Interviewer: The site on this target, a DUF3846 domain-containing protein from Bacillus, mixes greasy side chains with strand backbone and polar loops. How does a nanobody cover the nonpolar parts while giving the polar groups partners?

The target sequence is: MSETIRLIQIDGKTAYIKEVPNTLESLKDLIGGGYLESFPFGFGFIGLCDEDGLMKELPKNPLGIAGLMIVSKYDSTRHGELGSLTDEDIEQIQSLIVQKGIHFLK

The starting nanobody is: QVQLVESGGGLVQAGGSLRLSCAASGSISSILSIGWYRQAPGKQRELVAVIILRILELYADSVEGRSTISSDNAKNTVYLQLSSLKPEDTAVYYCNATERHRGRLFGFYQYWGQGTQVTVSS

The predicted pose of the binder on its target:
């Protein structure tokens, strides 16, 4: 079985906890199939979104990011790879995104 | 290469306010975020506030509602305004800038200033 990672997908004002294979294909699928762009998200977290989201005129979420978005983190033990968010990471991300009106789906 | 110079630290009474400045120079066009961390004695360095992609401001819970991060792009300077200061805010405050590591989708290179001491007396 492919190794999975736990991450957050943001769709508009709703955040989802997802477990997906740790592959580029899975990450692309979570953002709607386009090419990925990455950016720092604070606290050592990484944001991922559609590289062409603004050109495609995708709707912006409350963070100002066009289209679907992922929040993840770098795996400090593996160069160039994402690692799973811990429960503590998810709590920290929740506190950051709730400032902008984004809430987890229960 | 990016250089960061902090200023504005000092001794303040509890309930007071302080503005920290971080002037950035060098190859700054590739910078994705600039923000502030702090480290109190015996604690780990923690993020205080950050501006990401020049549009997204995020704050730690401990300062949310009493801090404002802002930028003056003409001066390549980022400010952190802290108000209603508490003794718990006593720490060395560090400016941090982050850029994409070329050749890696998930890698970022970080730059740090030398830090400025903020001391809040009761």
């Amino acid at each position: 079985m492919s190794e999975t990672i736990r991450l957050i997908q943001i769709d508009g004002k709703t955040a989802y906890i997802k477990e997906v294979p740790n592959t580029l294909e899975s990450l692309k699928d979570l953002i709607g199939g386009g090419y990925l762009e990455s950016f720092p998200f604070g606290f050592g977290f990484i944001g991922l979104c559609d590289e062409d989201g603004l050109m495609k005129e995708l709707p912006k979420n409350p963070l100002g990011i066009a289209g679907l978005m992922i929040v993840s983190k770098y795996d400090s033990t593996r160069h160039g790879e994402l690692g799973s968010l811990t429960d503590e990471d998810i709590e920290q991300i929740q506190s950051l995104i709730v400032q902008k009106g984004i809430h987890f789906l229960k | 290469q990016v250089q960061l110079v902090e200023s504005g630290g000092g001794l303040v009474q509890a309930g007071g306010s302080l503005r920290l400045s971080c002037a950035a120079s060098g190859s700054i066009s590739s910078i994705l975020s600039i923000g502030w961390y702090r480290q109190a004695p015996g604690k780990q360095r923690e993020l205080v506030a950050v501006i990401i992609l020049r549009i997204l401001e995020l704050y730690a819970d401990s300062v949310e509602g009493r801090s404002t991060i802002s930028s003056d792009n003409a001066k390549n300077t980022v400010y952190l305004q802290l108000s209603s200061l508490k003794p718990e805010d006593t720490a060395v405050y560090y400016c941090n800038a982050t850029e994409r590591h070329r050749g890696r989708l998930f890698g970022f290179y970080q730059y740090w200033g030398q830090g400025t001491q903020v001391t809040v007396s009761s």

Designer: It has to match both shape and chemistry. Here all three CDR loops and some framework residues meet the target. Every structure and outcome we discuss is computed, with each swap judged by how a prediction rates the interface, and nothing is measured. Numbering runs sequentially along each chain, without an antibody scheme. Each variant is compared with the reference, the best design so far.

Interviewer: What does F106->L do in the binder's CDR3?

Designer: It scores level with the reference, so F106 stays. The phenylalanine lies against target L48, Y74 and L82. Leucine gives up L48, keeps the others, reaches G80 and makes a backbone hydrogen bond to Y74. Elsewhere, binder F108 also bonds to Y74, while binder L58 leaves target L96. The gains and losses may cancel.

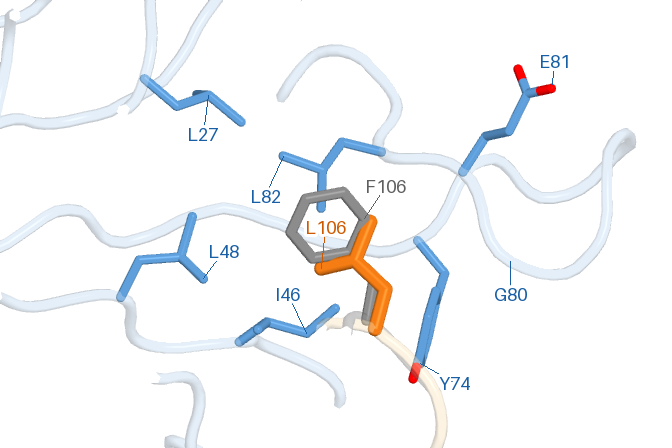
F106->L is shown near target L48, Y74, G80 and L82, with the old side chain gray, the new one orange and target residues blue. Dashes in these pictures mark polar contacts in a single prediction; the text follows the consensus of the predictions, so the two can differ.

Interviewer: And E57->T, in CDR2?

Designer: The calculation has no real preference, and E57 remains. Either residue makes a backbone hydrogen bond to target K100, which plausibly explains why the side chain can change. Binder R104 picks up target H79 in this variant, without an overall gain.

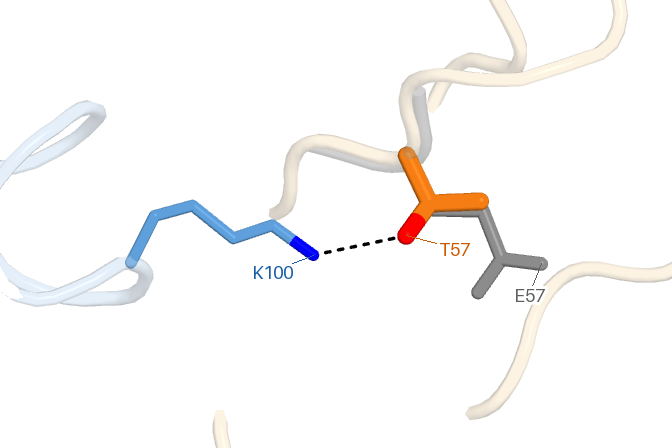
E57->T is shown beside target K100.

Interviewer: What about its neighbor, L56->P?

Designer: That is predicted to impair binding. Leucine touches target F41 and L63, whereas proline holds only L63. Binder L53, I55 and L58 also lose nonpolar contacts, despite additions that include a salt bridge from binder R54 to target E37. Proline restricts the backbone, so it may reshape the whole loop.

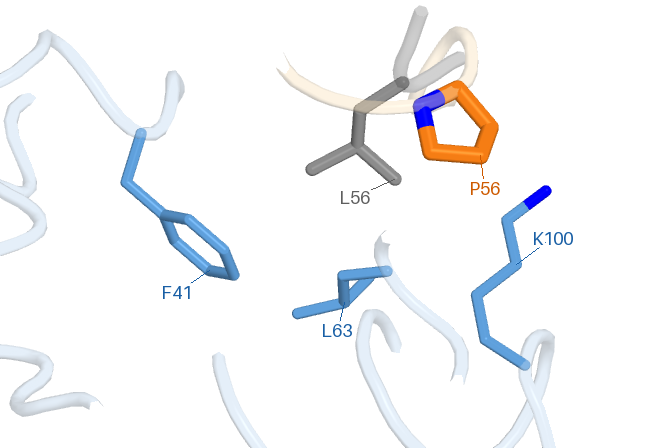
L56->P is shown with target F41, L63 and K100.

Interviewer: How does L53->I fare, also in CDR2?

Designer: It scores below the reference. Both isomers rest on target F39, so the contacts don't explain the drop. Isoleucine branches closer to the backbone, which might fit less comfortably.

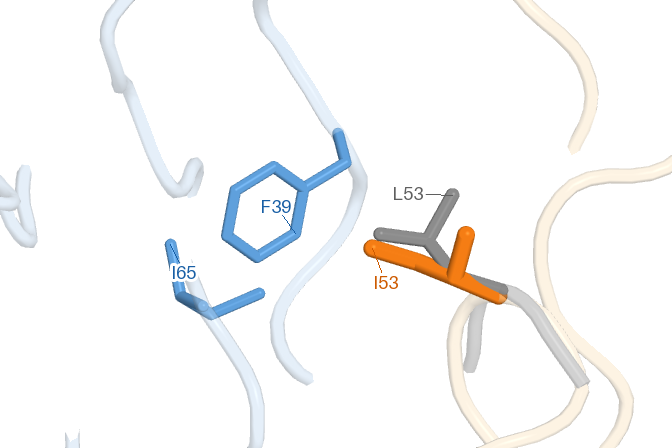
L53->I is shown with target F39 and I65.

Interviewer: Over in CDR1, what happens with S33->I?

Designer: The calculation strongly disfavors it. Serine only grazes target P40, and with isoleucine the nanobody has no reliable predicted placement. I can't point to a clash, but there may be too little room for a bulky, branched side chain.

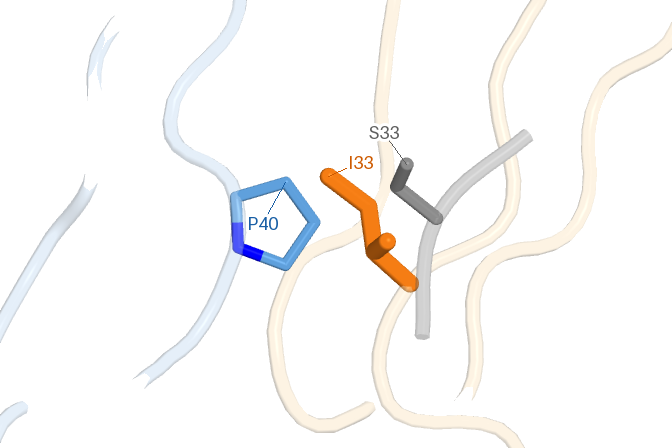
S33->I is shown next to target P40.

Interviewer: And L32->F, one position earlier?

Designer: That falls far below the reference. Leucine sits against the ring of target P40, while the phenylalanine variant yields no trustworthy complex. Aromatic rings often pair well with proline, so I suspect size or shape is the obstacle.

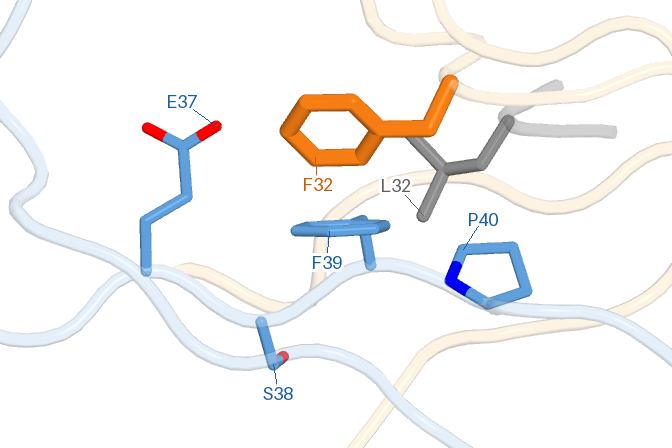
L32->F is shown with target E37, S38, F39 and P40.

Interviewer: What does the calculation make of L53->V?

Designer: It disfavors the swap. The leucine reaches target F39, but with valine the binding arrangement is too uncertain to read. Valine is shorter and, like isoleucine, branches beside the backbone; either feature could matter.

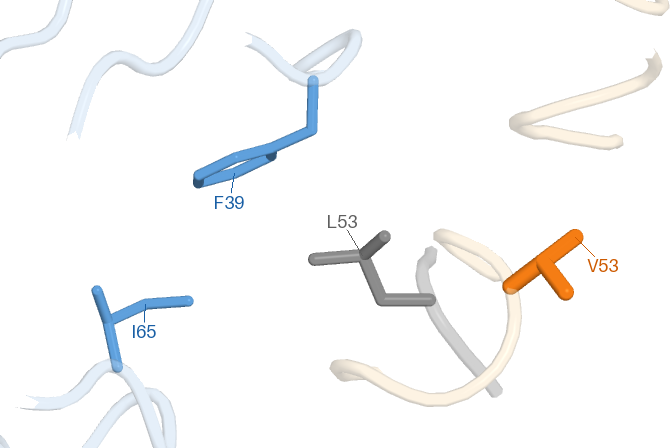
L53->V is shown near target F39 and I65.

Interviewer: Staying in CDR2, how about I52->F?

Designer: It is predicted to impair binding severely. Isoleucine nestles against target F39, P40 and F41, in the middle of the site. With phenylalanine, no dependable arrangement emerges. A broad, rigid ring may be unable to occupy the same space.

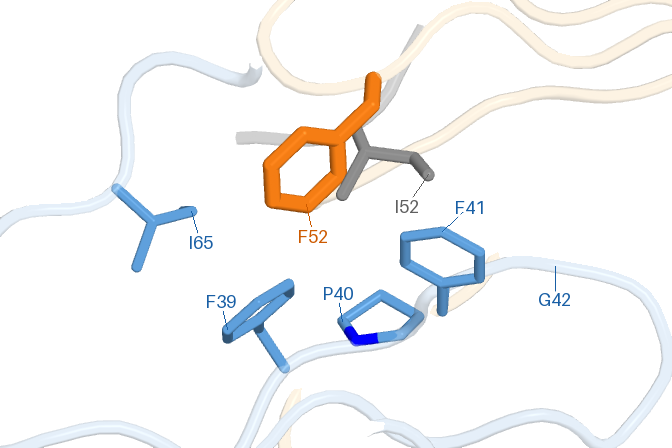
I52->F is shown with target F39, P40, F41, G42 and I65.

Interviewer: In CDR3, what comes of G107->E?

Designer: This one is favored by the calculation and becomes the reference. Glycine has no consistent contact with the target. Glutamate lies against target Y74 and G80 and hydrogen-bonds to the G80 backbone. Its methylene groups offer nonpolar surface and its carboxylate can accept hydrogen bonds, a combination that likely suits this exposed loop.

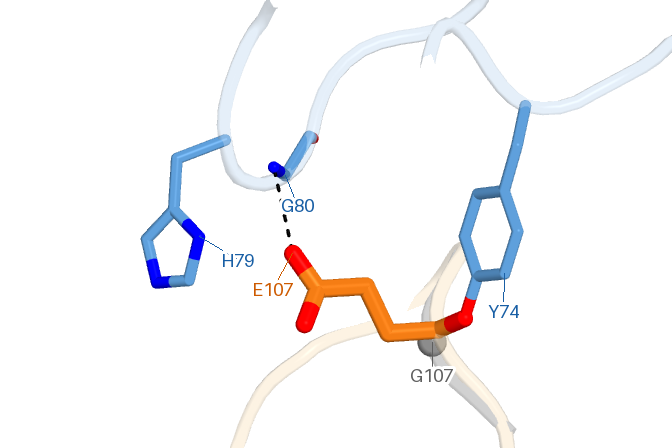
G107->E is shown with target Y74, H79 and G80.

Interviewer: With E107 in place, what about F106->H?

Designer: The variant scores far below the new reference. Phenylalanine now touches target L27, L48, E81 and L82, and histidine trades those for I46 and Y74. Since leucine was tolerated here, albeit before E107, the position seems to need nonpolar character more than a ring. A polar imidazole is probably a poor match for those target leucines.

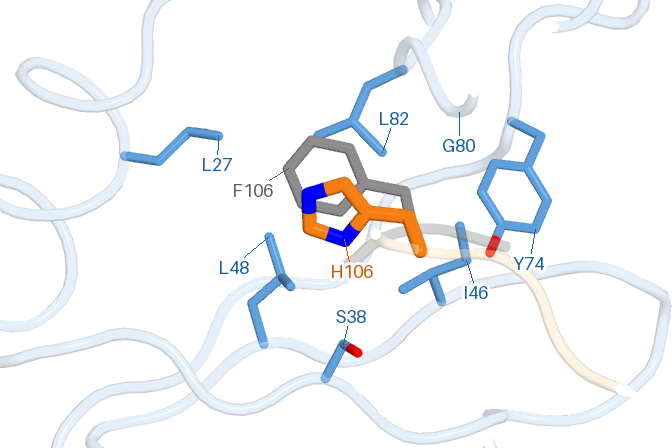
F106->H is shown with target L27, I46, L48, Y74 and L82.

Interviewer: And F108->P, further along that loop?

Designer: It is heavily disfavored. Phenylalanine spans target S38, F39, P40 and I46, and with proline the prediction cannot settle on a complex. The swap removes a large side chain and constrains the backbone, and I can't separate those effects.

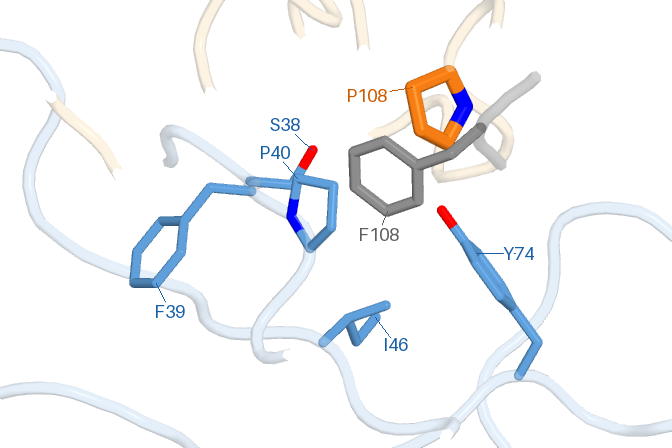
F108->P is shown with target S38, F39, P40, I46 and Y74.

Interviewer: How does L53->V behave in the design carrying E107?

Designer: It scores far below that reference. Valine fails to hold target F39, or any other steady partner. Binder I55 also loses target G64, and binder L56 loses target F41. This suggests that L53 helps seat the surrounding CDR2 loop.

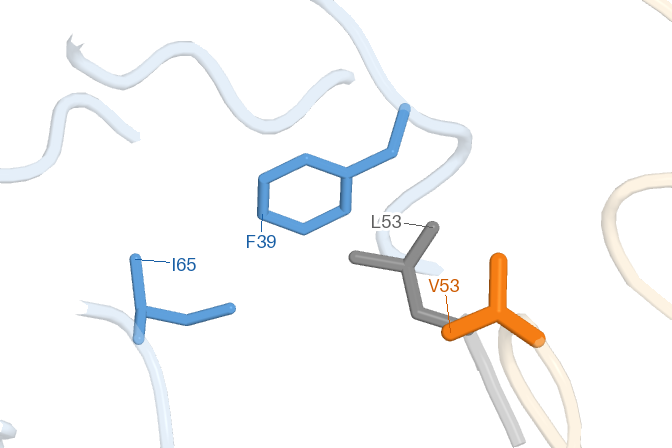
L53->V, in the E107 background, is shown with target F39 and I65.

Interviewer: What about T98->E, near the start of CDR3?

Designer: It is predicted to improve binding, so the reference now carries E98 and E107. Threonine and glutamate both touch target P40, and no new contact accounts for the gain. The longer side chain may sit better there, or its charge may help, but that is conjecture.

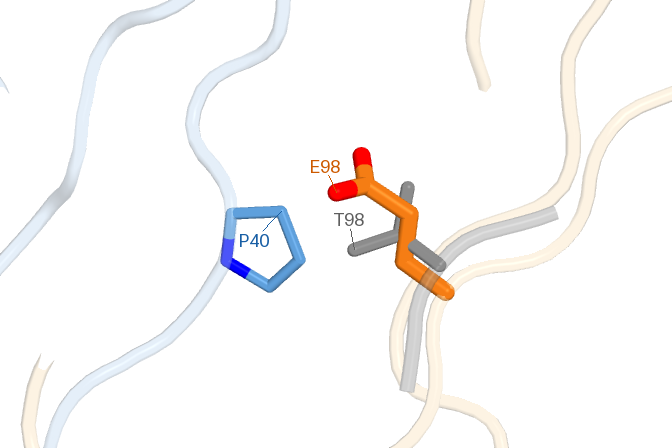
T98->E is shown beside target P40.

Interviewer: What does R104->K do in the same loop?

Designer: Predicted binding is essentially unchanged, and R104 stays. Arginine leans on target H79 and hydrogen-bonds to it, while lysine merely brushes it. That interaction apparently contributes little, though both residues are positive, so the role of charge is untested.

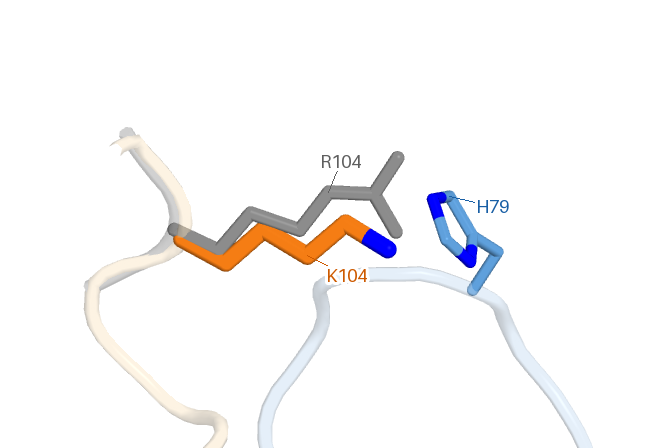
R104->K is shown beside target H79.

Interviewer: How does F108->I turn out?

Designer: The calculation disfavors it. Isoleucine keeps target P40 and I46 but misses S38 and F39. Contacts shift elsewhere too: binder L47, I55 and L56 each lose a partner, while binder L32, L58 and E98 gain one. The smaller side chain seems unable to replace the ring's coverage.

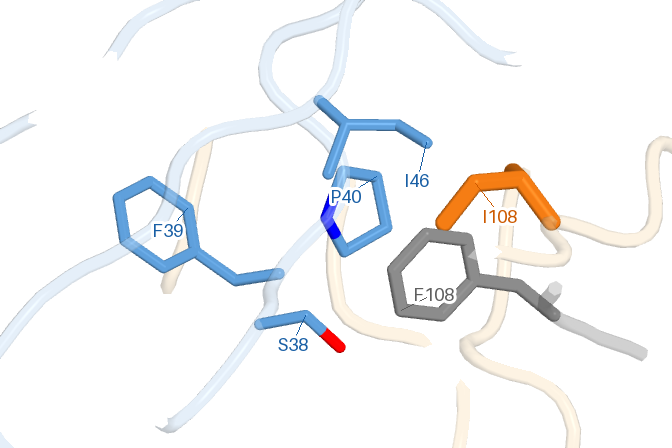
F108->I is shown with target S38, F39, P40 and I46.

Interviewer: And Y59->F, at the end of CDR2?

Designer: It scores about even with the reference, which keeps Y59. The backbone hydrogen bond to target Q99 survives, although binder A60 slips away from target F43. The tyrosine hydroxyl appears dispensable.

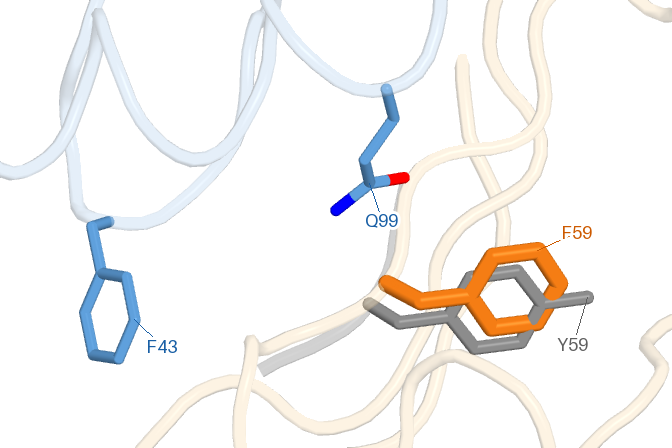
Y59->F is shown with target F43 and Q99.

Interviewer: What is the result for F108->L?

Designer: Binding is predicted to weaken. Of the phenylalanine's partners, leucine retains only target P40, and binder L105 stops resting against target S38. Taken with isoleucine and proline, this suggests that being nonpolar is insufficient here and that the ring's breadth matters.

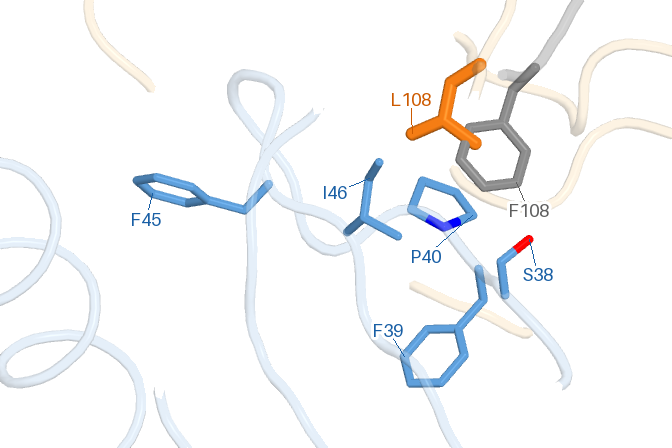
F108->L is shown with target S38, F39, P40, F45 and I46.

Interviewer: And L53->I, with both glutamates present?

Designer: It scores below the reference, as it did in the starting design. Isoleucine still meets target F39, while binder A60 loses target F43. That distant change hardly explains the result, but the preference for leucine holds across backgrounds.

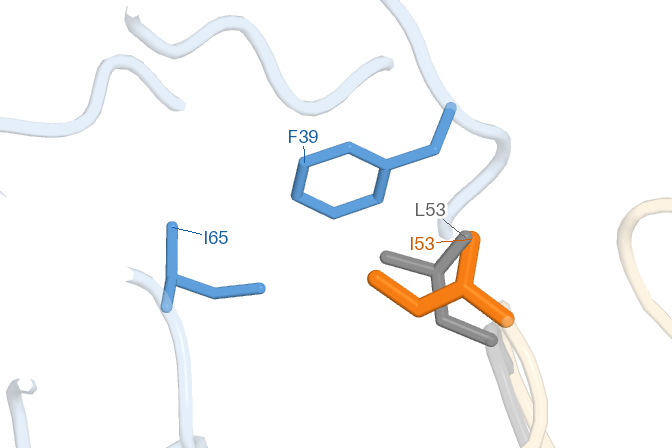
L53->I, in the E98 and E107 background, is shown with target F39 and I65.

Interviewer: Which design comes out best overall?

Designer: The one with T98->E + G107->E. It scores far above the start, though its predicted interface is only moderately confident, and whether it really binds is unknown.

Its sequence is: QVQLVESGGGLVQAGGSLRLSCAASGSISSILSIGWYRQAPGKQRELVAVIILRILELYADSVEGRSTISSDNAKNTVYLQLSSLKPEDTAVYYCNAEERHRGRLFEFYQYWGQGTQVTVSS

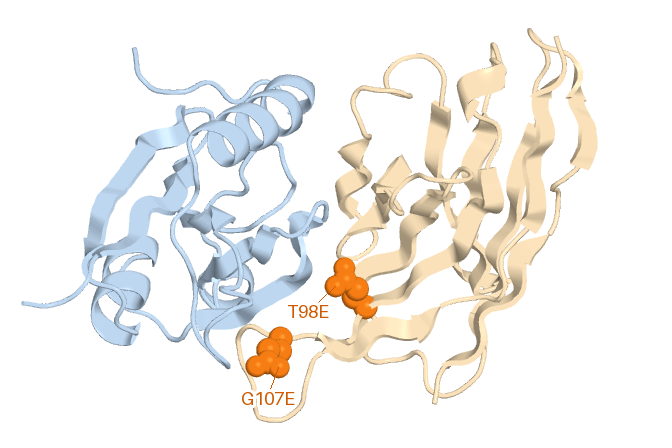
The final complex is shown with the target pale blue, the binder pale orange and the changed side chains, E98 and E107, as orange spheres.

Interviewer: So what does this target want from a binder?

Designer: The predictions favor closely fitted nonpolar side chains around target F39, P40 and F41. On the binder, that means leucine at 32, 53 and 56, isoleucine at 52 and phenylalanine at 108. Binder position 106 is best kept nonpolar, with phenylalanine or possibly leucine, facing the target's L82 region.

They also favor glutamate at binder 107, where the final model has it hydrogen-bonding to target Y74 and the G80 backbone, and at binder 98 beside target P40, for less clear reasons. Binder 57 and 59 make backbone bonds to target K100 and Q99 and tolerate the swaps tried, as does 104. In the final model, binder R100 forms a salt bridge with target E37, and binder L47 covers target G42 and F43, but neither position is tested.

On the binder, the predictions argue against extra bulk at 32, 33 or 52, branching next to the backbone at 53, proline at 56 or 108, histidine at 106, and a smaller aliphatic side chain in place of the ring at 108.